# An antibody Fv against a Streptomyces SHS2 domain-containing protein

The binder covered a surface of β-strands and adjoining loops on an SHS2 domain-containing protein from Streptomyces, where charged side chains lay among aromatic and small polar ones. All structures and binding effects described here were predicted computationally, and none was measured.

Target sequence: MTYAVADLGGGTTEVSVVADGVVQMTGYAGGGEASVGEFTPAQARELATALVRAADEAENLAPSEPVSVKAQDLRRGDVRDGDRSMTVDRVKVDEAISTAHVTWKSDAGRTWTQSYAMDTDIRLRRRGPQAAG

Starting antibody Fv: VH: QVQLVQSGAEVKKPGSSVKVSCKSSGGTFKKSLISWVRQAPGQGLDWMGGINVLYGKTAYAQKFQGRVTISADIFSNTAYMELNSLTSEDTAVYFCAREDLGEIDDYTDVWGQGTTVTVSS VL: QSALTQPPAVSGTPGQRVTISCSGSDSNDDILDVNWYQQFPGTAPKLLIYSNNRRPSVVPDRFSGSKSGTSASLAISGLQSEDEAEYYCAAIDVSKSEQVFGGGTQLTVL

A model of the two together, with the target as the first chain:
Amino acid sequence: MTYAVADLGGGTTEVSVVADGVVQMTGYAGGGEASVGEFTPAQARELATALVRAADEAENLAPSEPVSVKAQDLRRGDVRDGDRSMTVDRVKVDEAISTAHVTWKSDAGRTWTQSYAMDTDIRLRRRGPQAAG
Amino acid sequence: QVQLVQSGAEVKKPGSSVKVSCKSSGGTFKKSLISWVRQAPGQGLDWMGGINVLYGKTAYAQKFQGRVTISADIFSNTAYMELNSLTSEDTAVYFCAREDLGEIDDYTDVWGQGTTVTVSS
Amino acid sequence: QSALTQPPAVSGTPGQRVTISCSGSDSNDDILDVNWYQQFPGTAPKLLIYSNNRRPSVVPDRFSGSKSGTSASLAISGLQSEDEAEYYCAAIDVSKSEQVFGGGTQLTVL
Repeated sequence: MTYAVADLGGGTTEVSVVADGVVQMTGYAGGGEASVGEFTPAQARELATALVRAADEAENLAPSEPVSVKAQDLRRGDVRDGDRSMTVDRVKVDEAISTAHVTWKSDAGRTWTQSYAMDTDIRLRRRGPQAAG
Repeated sequence: QVQLVQSGAEVKKPGSSVKVSCKSSGGTFKKSLISWVRQAPGQGLDWMGGINVLYGKTAYAQKFQGRVTISADIFSNTAYMELNSLTSEDTAVYFCAREDLGEIDDYTDVWGQGTTVTVSS
Repeated sequence: QSALTQPPAVSGTPGQRVTISCSGSDSNDDILDVNWYQQFPGTAPKLLIYSNNRRPSVVPDRFSGSKSGTSASLAISGLQSEDEAEYYCAAIDVSKSEQVFGGGTQLTVL
């Protein structure tokens, strides 16, 4: 299966699985020239993370530096550092049982709630905006 | 794979106490929530309380507050539920359930087989 | 209040789609996502749905969940005779640090 993305210069980038354990990325420069890269699945996931970070920076979002926060300190809009974009939708902290219930949201809008020990370190790509008062 | 094995059935007299054990194997017991849920004959599920094993912090349902004590022993990977001042209305099957805390790709919880407690004079 | 309300019984015929409702969060922001459990007589409950609509990998895809506003629903498509069981919704009420179960719904396959 081939995935294709158009670029600003009228070229395209194509991504496909070309062999067992090999992900191929083919970039077409203007004028039809191509460049080819081959990646393991792990390298492909690393590239996806880098692309997401670069996109955030290009949009002039708040500086996208990885930071580690405690689960109890997560807030709406925090973006998890990883190969899939997951954003905090809601946090409910239960102090009595020292548990943080964090609702994550994917880019497709699907949510799920994960429970954490309150002081669990969560690696973030960027922090969401601070809530008003 | 995570498994929970509970202690055996008990017959108790009114006014006494019962302590049910729930031994966990597999996974990291310390990073879990253990809940206790009971079910009286022909009735629904009734959450009694739970413990965040990492911190030893407990929460109890209001109707059991003061009668139930939940604890955990990280050396034996065993959780306990003790219910005091038993009456015939405490006759039920008592379940423990384990939820792992942290990042899990495919969420699931695991239940023990249940422990029947019969309270009769 | 934090109680979850389910119909006490529902029924269907093989091959049909049935739904089981769960309501009880219309006035409480502290009720978290809804889980669904299946229980056969004499056995422990088994998780079917978590986080309103997510399914553990071992659960058949004919089971699905949804939540809209204050109401949640379990749907069973392609109903089979082995689906005859008791079904419970459950959620956490953070304001009370309690897990809450609905009263249960007996599903009968006719």

Residues were numbered sequentially along each chain, without an antibody numbering scheme. In the starting model, heavy CDR-H2 lay against target Ile97 to Thr99 and Asp119, while CDR-H3 followed target Ser115 to Ala117. The light chain covered target Arg90, Lys92 and Asp94, along with the stretch from Arg110 to Thr113.

## Heavy CDR-H2 beside target Asp119

Trial 1, heavy Y55I, was predicted to be strongly deleterious. Heavy Tyr55 had rested against target Ser98, Ala117 and Asp119, hydrogen bonding to both the backbone and side chain of that aspartate. With isoleucine, no reliable binding pose emerged, perhaps because it had neither the reach of the ring nor its hydroxyl.

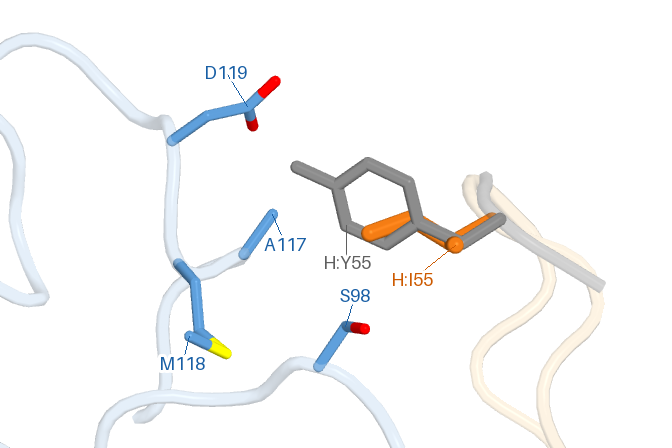
Heavy Y55I is shown beside target Ser98, Ala117 and Asp119, with the old side chain in gray, the new one in orange and target residues in blue. The close-ups each come from a single predicted structure, whose polar contacts are dashed; the discussion ignores those that don't recur across predictions.

In trial 2, heavy Y55W was predicted to be deleterious. Tryptophan still touched target Ser98 and Asp119 but lost the Ala117 contact and the hydrogen bonds, and heavy Asn52 lost its bond to target Thr99. An aromatic ring apparently preserved some packing without reproducing the polar fit of tyrosine. The starting design was kept.

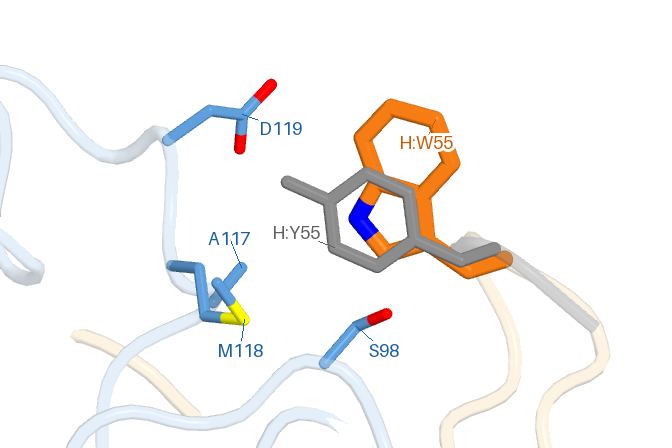
Heavy Y55W is shown with target Ser98, Ala117, Met118 and Asp119.

## Heavy CDR-H3 and the surrounding loops across the target strands

Trial 3 combined heavy G102N with light S97N, and the prediction was strongly deleterious. Heavy Gly102 had formed a backbone-to-backbone hydrogen bond with target Ser115, and light Ser97 had bonded to target Asp94. The variant could not be placed with confidence. Either larger side chain might have crowded a close polar contact, but their effects could not be separated.

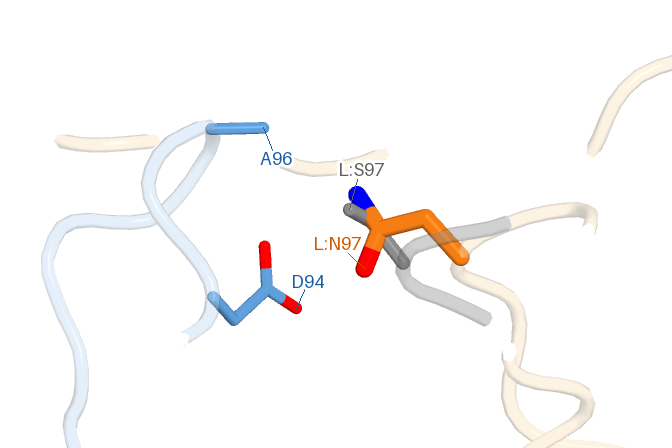
Light S97N is shown near target Asp94 and Ala96, with the variant laid onto the earlier pose.

Light D30G and L32G, paired in trial 4, were predicted to be strongly deleterious. They removed the salt bridge from light Asp30 to target Lys92 and the packing of light Leu32 against target Lys92 and His101, leaving no dependable pose. Either loss, or the added flexibility of two glycines, could have been responsible.

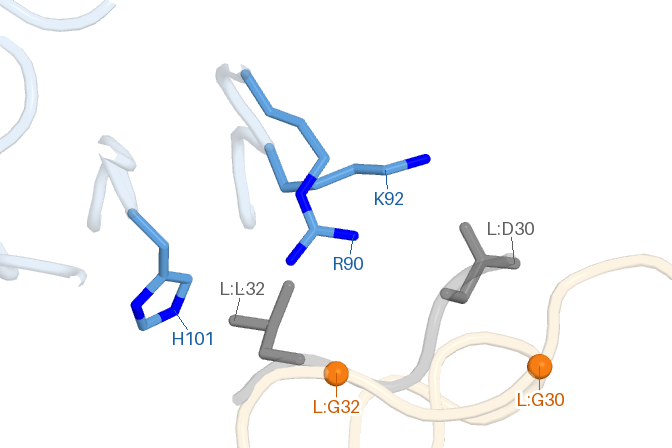
Light D30G and L32G are overlaid on the earlier pose beside target Arg90, Lys92 and His101.

For heavy L101G in trial 5, the predicted effect was strongly deleterious. Leucine had lain along target Ser115, Tyr116 and Ala117, and without its side chain the binding arrangement became uncertain. This single replacement suggested that nonpolar cover over the strand helped anchor CDR-H3.

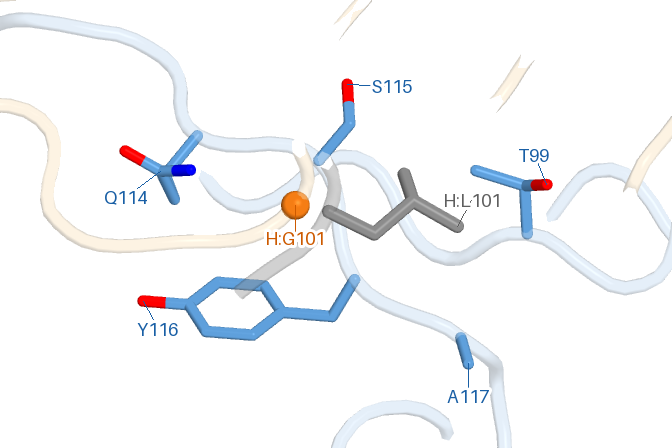
Heavy L101G is overlaid on the earlier pose near target Ser115, Tyr116 and Ala117.

Trial 6 introduced light S97Y, which was predicted to be strongly deleterious. Serine had offered target Asp94 a hydroxyl close to the binder backbone, whereas the tyrosine variant had no convincing pose. Its ring probably needed too much room and held the hydroxyl too far out.

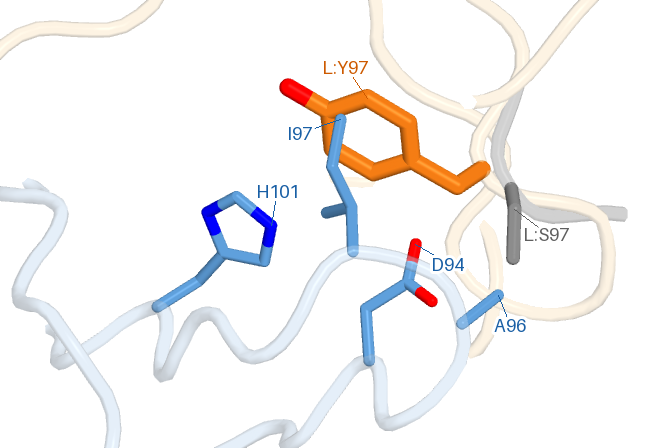
Light S97Y is shown with target Asp94, Ala96, Ile97 and His101.

Together, heavy G102A and light R54H were predicted to be neutral in trial 7. Heavy Ala102 kept the backbone bond to target Ser115 and added packing against Gln114 and Tyr116. Light Arg54 had sat near the like charge of target Arg110. Histidine instead touched and hydrogen bonded to that arginine, keeping contact with target Trp112 but losing a bond to the Thr111 backbone.

Elsewhere, heavy Asp105 gained a salt bridge to target Arg84, heavy Glu103 lost its bridge to target Arg80, and heavy Leu33 parted from target Ile97. Gains and losses may have cancelled, and the pair was not carried forward.

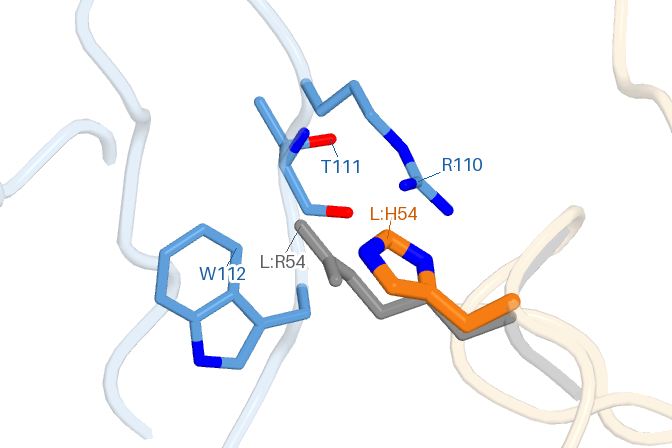
Light R54H is shown beside target Arg110, Thr111 and Trp112.

Trial 8, heavy Y55E with heavy L101D, was predicted to be strongly deleterious and yielded no reliable pose. Glutamate may have been repelled by target Asp119, the former partner of the tyrosine, while aspartate put a short, charged group where leucine had covered the strand. Neither could be blamed alone. The starting sequence remained the best design so far.

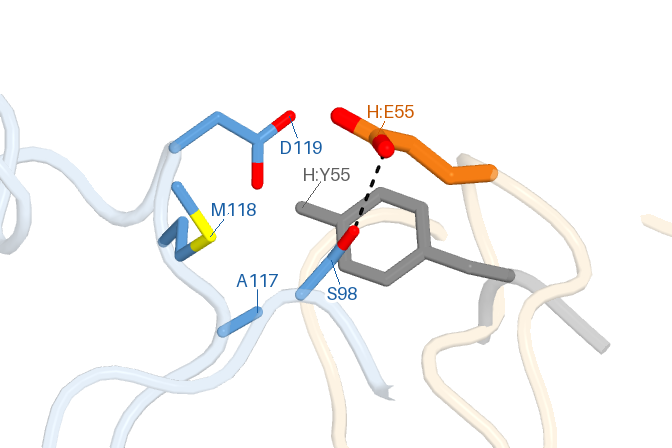
Heavy Y55E is shown with target Ser98, Ala117, Met118 and Asp119.

In trial 9, heavy L101M was predicted to be beneficial, giving a new best design so far. Methionine covered target Ser115, Tyr116 and Ala117 just as leucine had, while heavy Leu33 lost contact with target Ile97. These contacts did not explain the gain, although a flexible, unbranched side chain may have fitted the strand more closely.

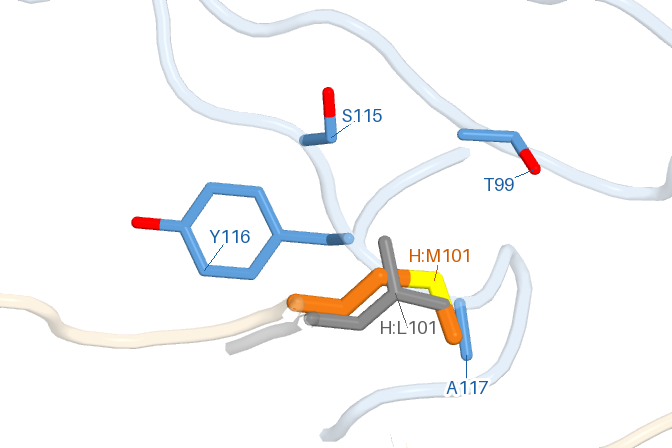
Heavy L101M is shown with target Thr99, Ser115, Tyr116 and Ala117.

## Light CDR-L1 at target Lys92 and heavy CDR-H3 at target Arg80

Made on the heavy Met101 design, light L32F was predicted to be deleterious in trial 10. Phenylalanine kept the leucine's contacts with target Lys92 and His101 and also reached Arg90 and Thr113, while the heavy Ile104 backbone gained a bond to target Gln114. The added contacts did not account for the decline. The rigid ring may have suited this polar patch less well, and leucine was retained.

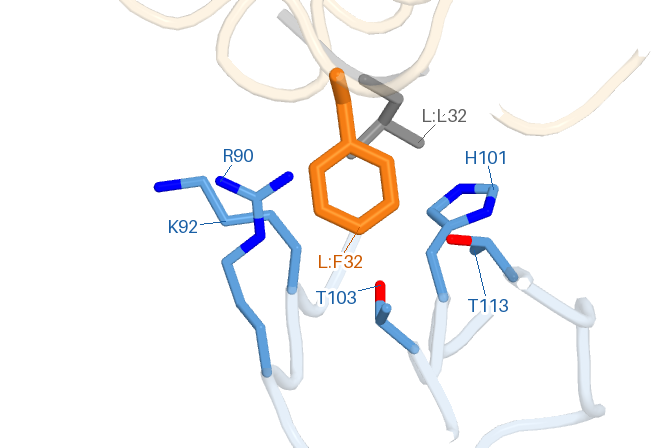
Light L32F is shown among target Arg90, Lys92, His101 and Thr113.

Trial 11 paired heavy E103T with light L32V, a combination predicted to be deleterious. Heavy Glu103 had formed a salt bridge with target Arg80 and had touched and hydrogen bonded to Tyr116. Threonine made only a backbone bond to target Gln114. Light Val32 kept target His101 but exchanged Lys92 for Thr113. Losses at either site may have outweighed new packing of heavy Ile104 against target Arg80 and Met86, and neither replacement was kept.

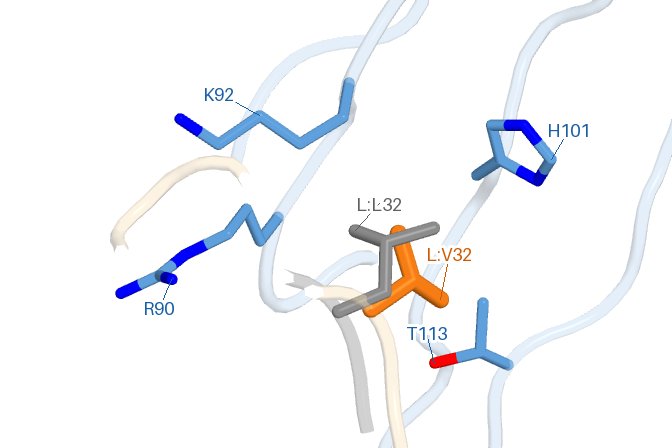
Light L32V is shown with target Arg90, Lys92, His101 and Thr113.

For heavy E103L and I104F in trial 12, the predicted effect was beneficial, and both joined heavy Met101. Heavy Leu103 gave up the salt bridge, making only a backbone bond to target Tyr116. Whereas heavy Ile104 had merely grazed target Gln114, phenylalanine settled against target Arg80, Met86, Trp104, Tyr116 and Ile122, and its backbone bonded to Trp112. Filling this largely hydrophobic patch was a plausible source of the gain, though neither replacement was tested alone.

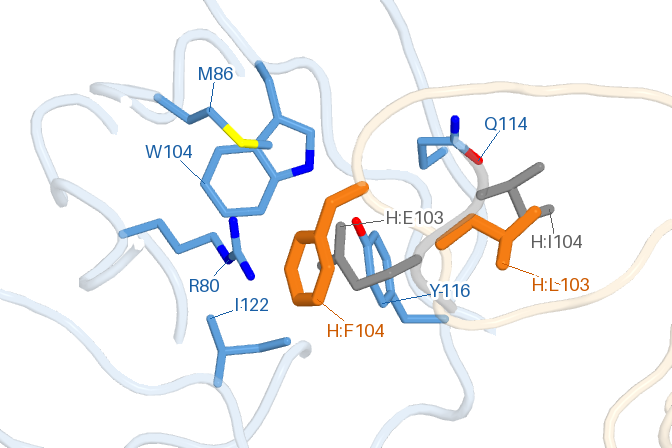
Heavy E103L and I104F are shown with target Arg80, Met86, Trp104, Tyr116 and Ile122, with the old binder laid onto the new pose.

## Light CDR-L2 and heavy CDR-H3 along target Arg110 to Gln114

Trial 13, heavy Y107F with light R54F, was predicted to be beneficial and became the best design so far. Heavy residue 107 only brushed target Gln114 before and after. Light Phe54 kept contact with target Trp112 and added packing against Arg110. Light Asn53 gained backbone and side-chain bonds to target Arg110, and the heavy Phe104 backbone bonded to target Gln114. Exchanging a positive charge for a ring beside arginine and tryptophan may have helped, but the heavy replacement could also have contributed.

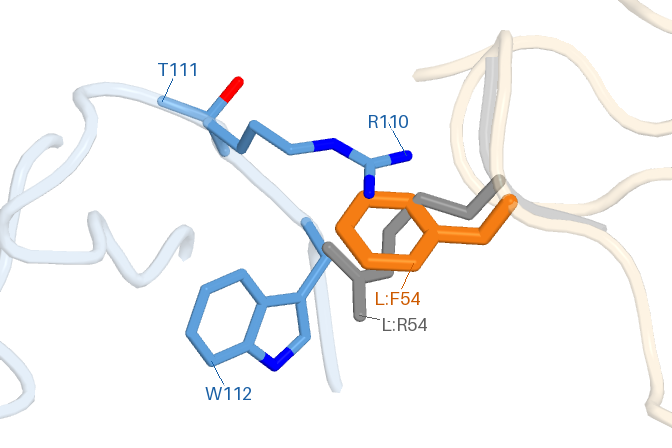
Light R54F is shown beside target Arg110, Thr111 and Trp112.

Heavy D106M and light Q99E gave a neutral prediction in trial 14. Heavy residue 106 bonded to target Gln114 through its backbone with either side chain, and light residue 99 had no lasting target contact in either form. That probably explained the lack of change, and neither replacement was adopted.

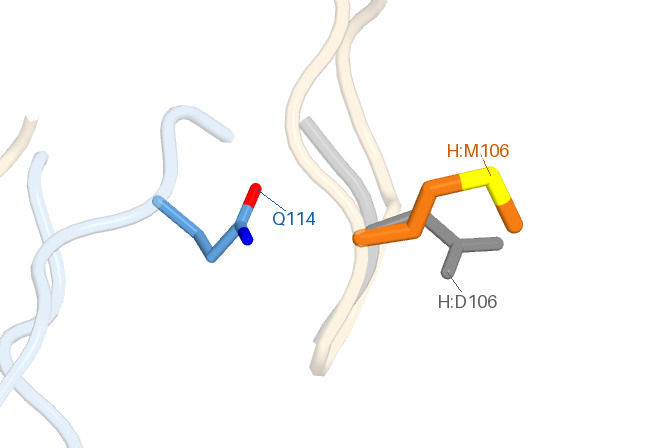
Heavy D106M is shown beside target Gln114.

## The whole interface

The best design overall came from trial 13 and carried heavy L101M, E103L, I104F and Y107F with light R54F. Relative to the start, this set was predicted to be strongly beneficial.

Final antibody Fv: VH: QVQLVQSGAEVKKPGSSVKVSCKSSGGTFKKSLISWVRQAPGQGLDWMGGINVLYGKTAYAQKFQGRVTISADIFSNTAYMELNSLTSEDTAVYFCAREDMGLFDDFTDVWGQGTTVTVSS VL: QSALTQPPAVSGTPGQRVTISCSGSDSNDDILDVNWYQQFPGTAPKLLIYSNNFRPSVVPDRFSGSKSGTSASLAISGLQSEDEAEYYCAAIDVSKSEQVFGGGTQLTVL

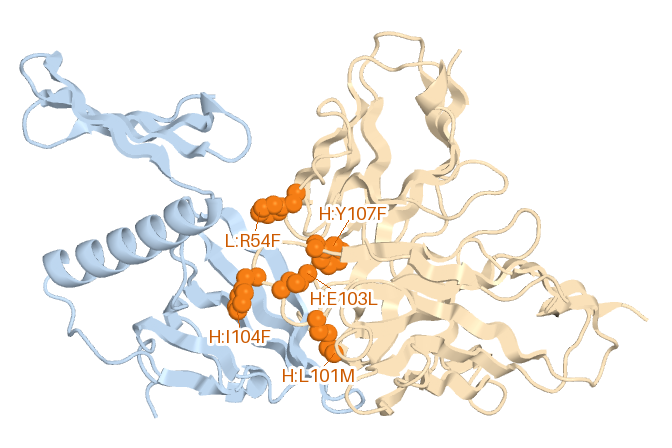
The whole final complex is shown with the target in pale blue, the binder in pale orange and side chains that differ from the start as orange spheres.

The predictions favored a heavy CDR-H3 that followed the target strand, with flexible, nonpolar methionine at 101 and a small residue at 102 bonding to the target Ser115 backbone. They also favored heavy Phe104 in the patch around target Met86, Trp104 and Tyr116, and light Phe54 against target Arg110 and Trp112, although each was tested only with a partner replacement.

Around that center, the preferred designs kept the ring and hydroxyl of heavy Tyr55 at target Asp119, small polar light Ser97 at target Asp94, and acidic light Asp30 with medium-sized aliphatic light Leu32 at target Lys92. The predictions argued against stripping contact side chains to glycine, placing acids together at heavy 55 and 101, or adding aromatic bulk at light 32 or 97.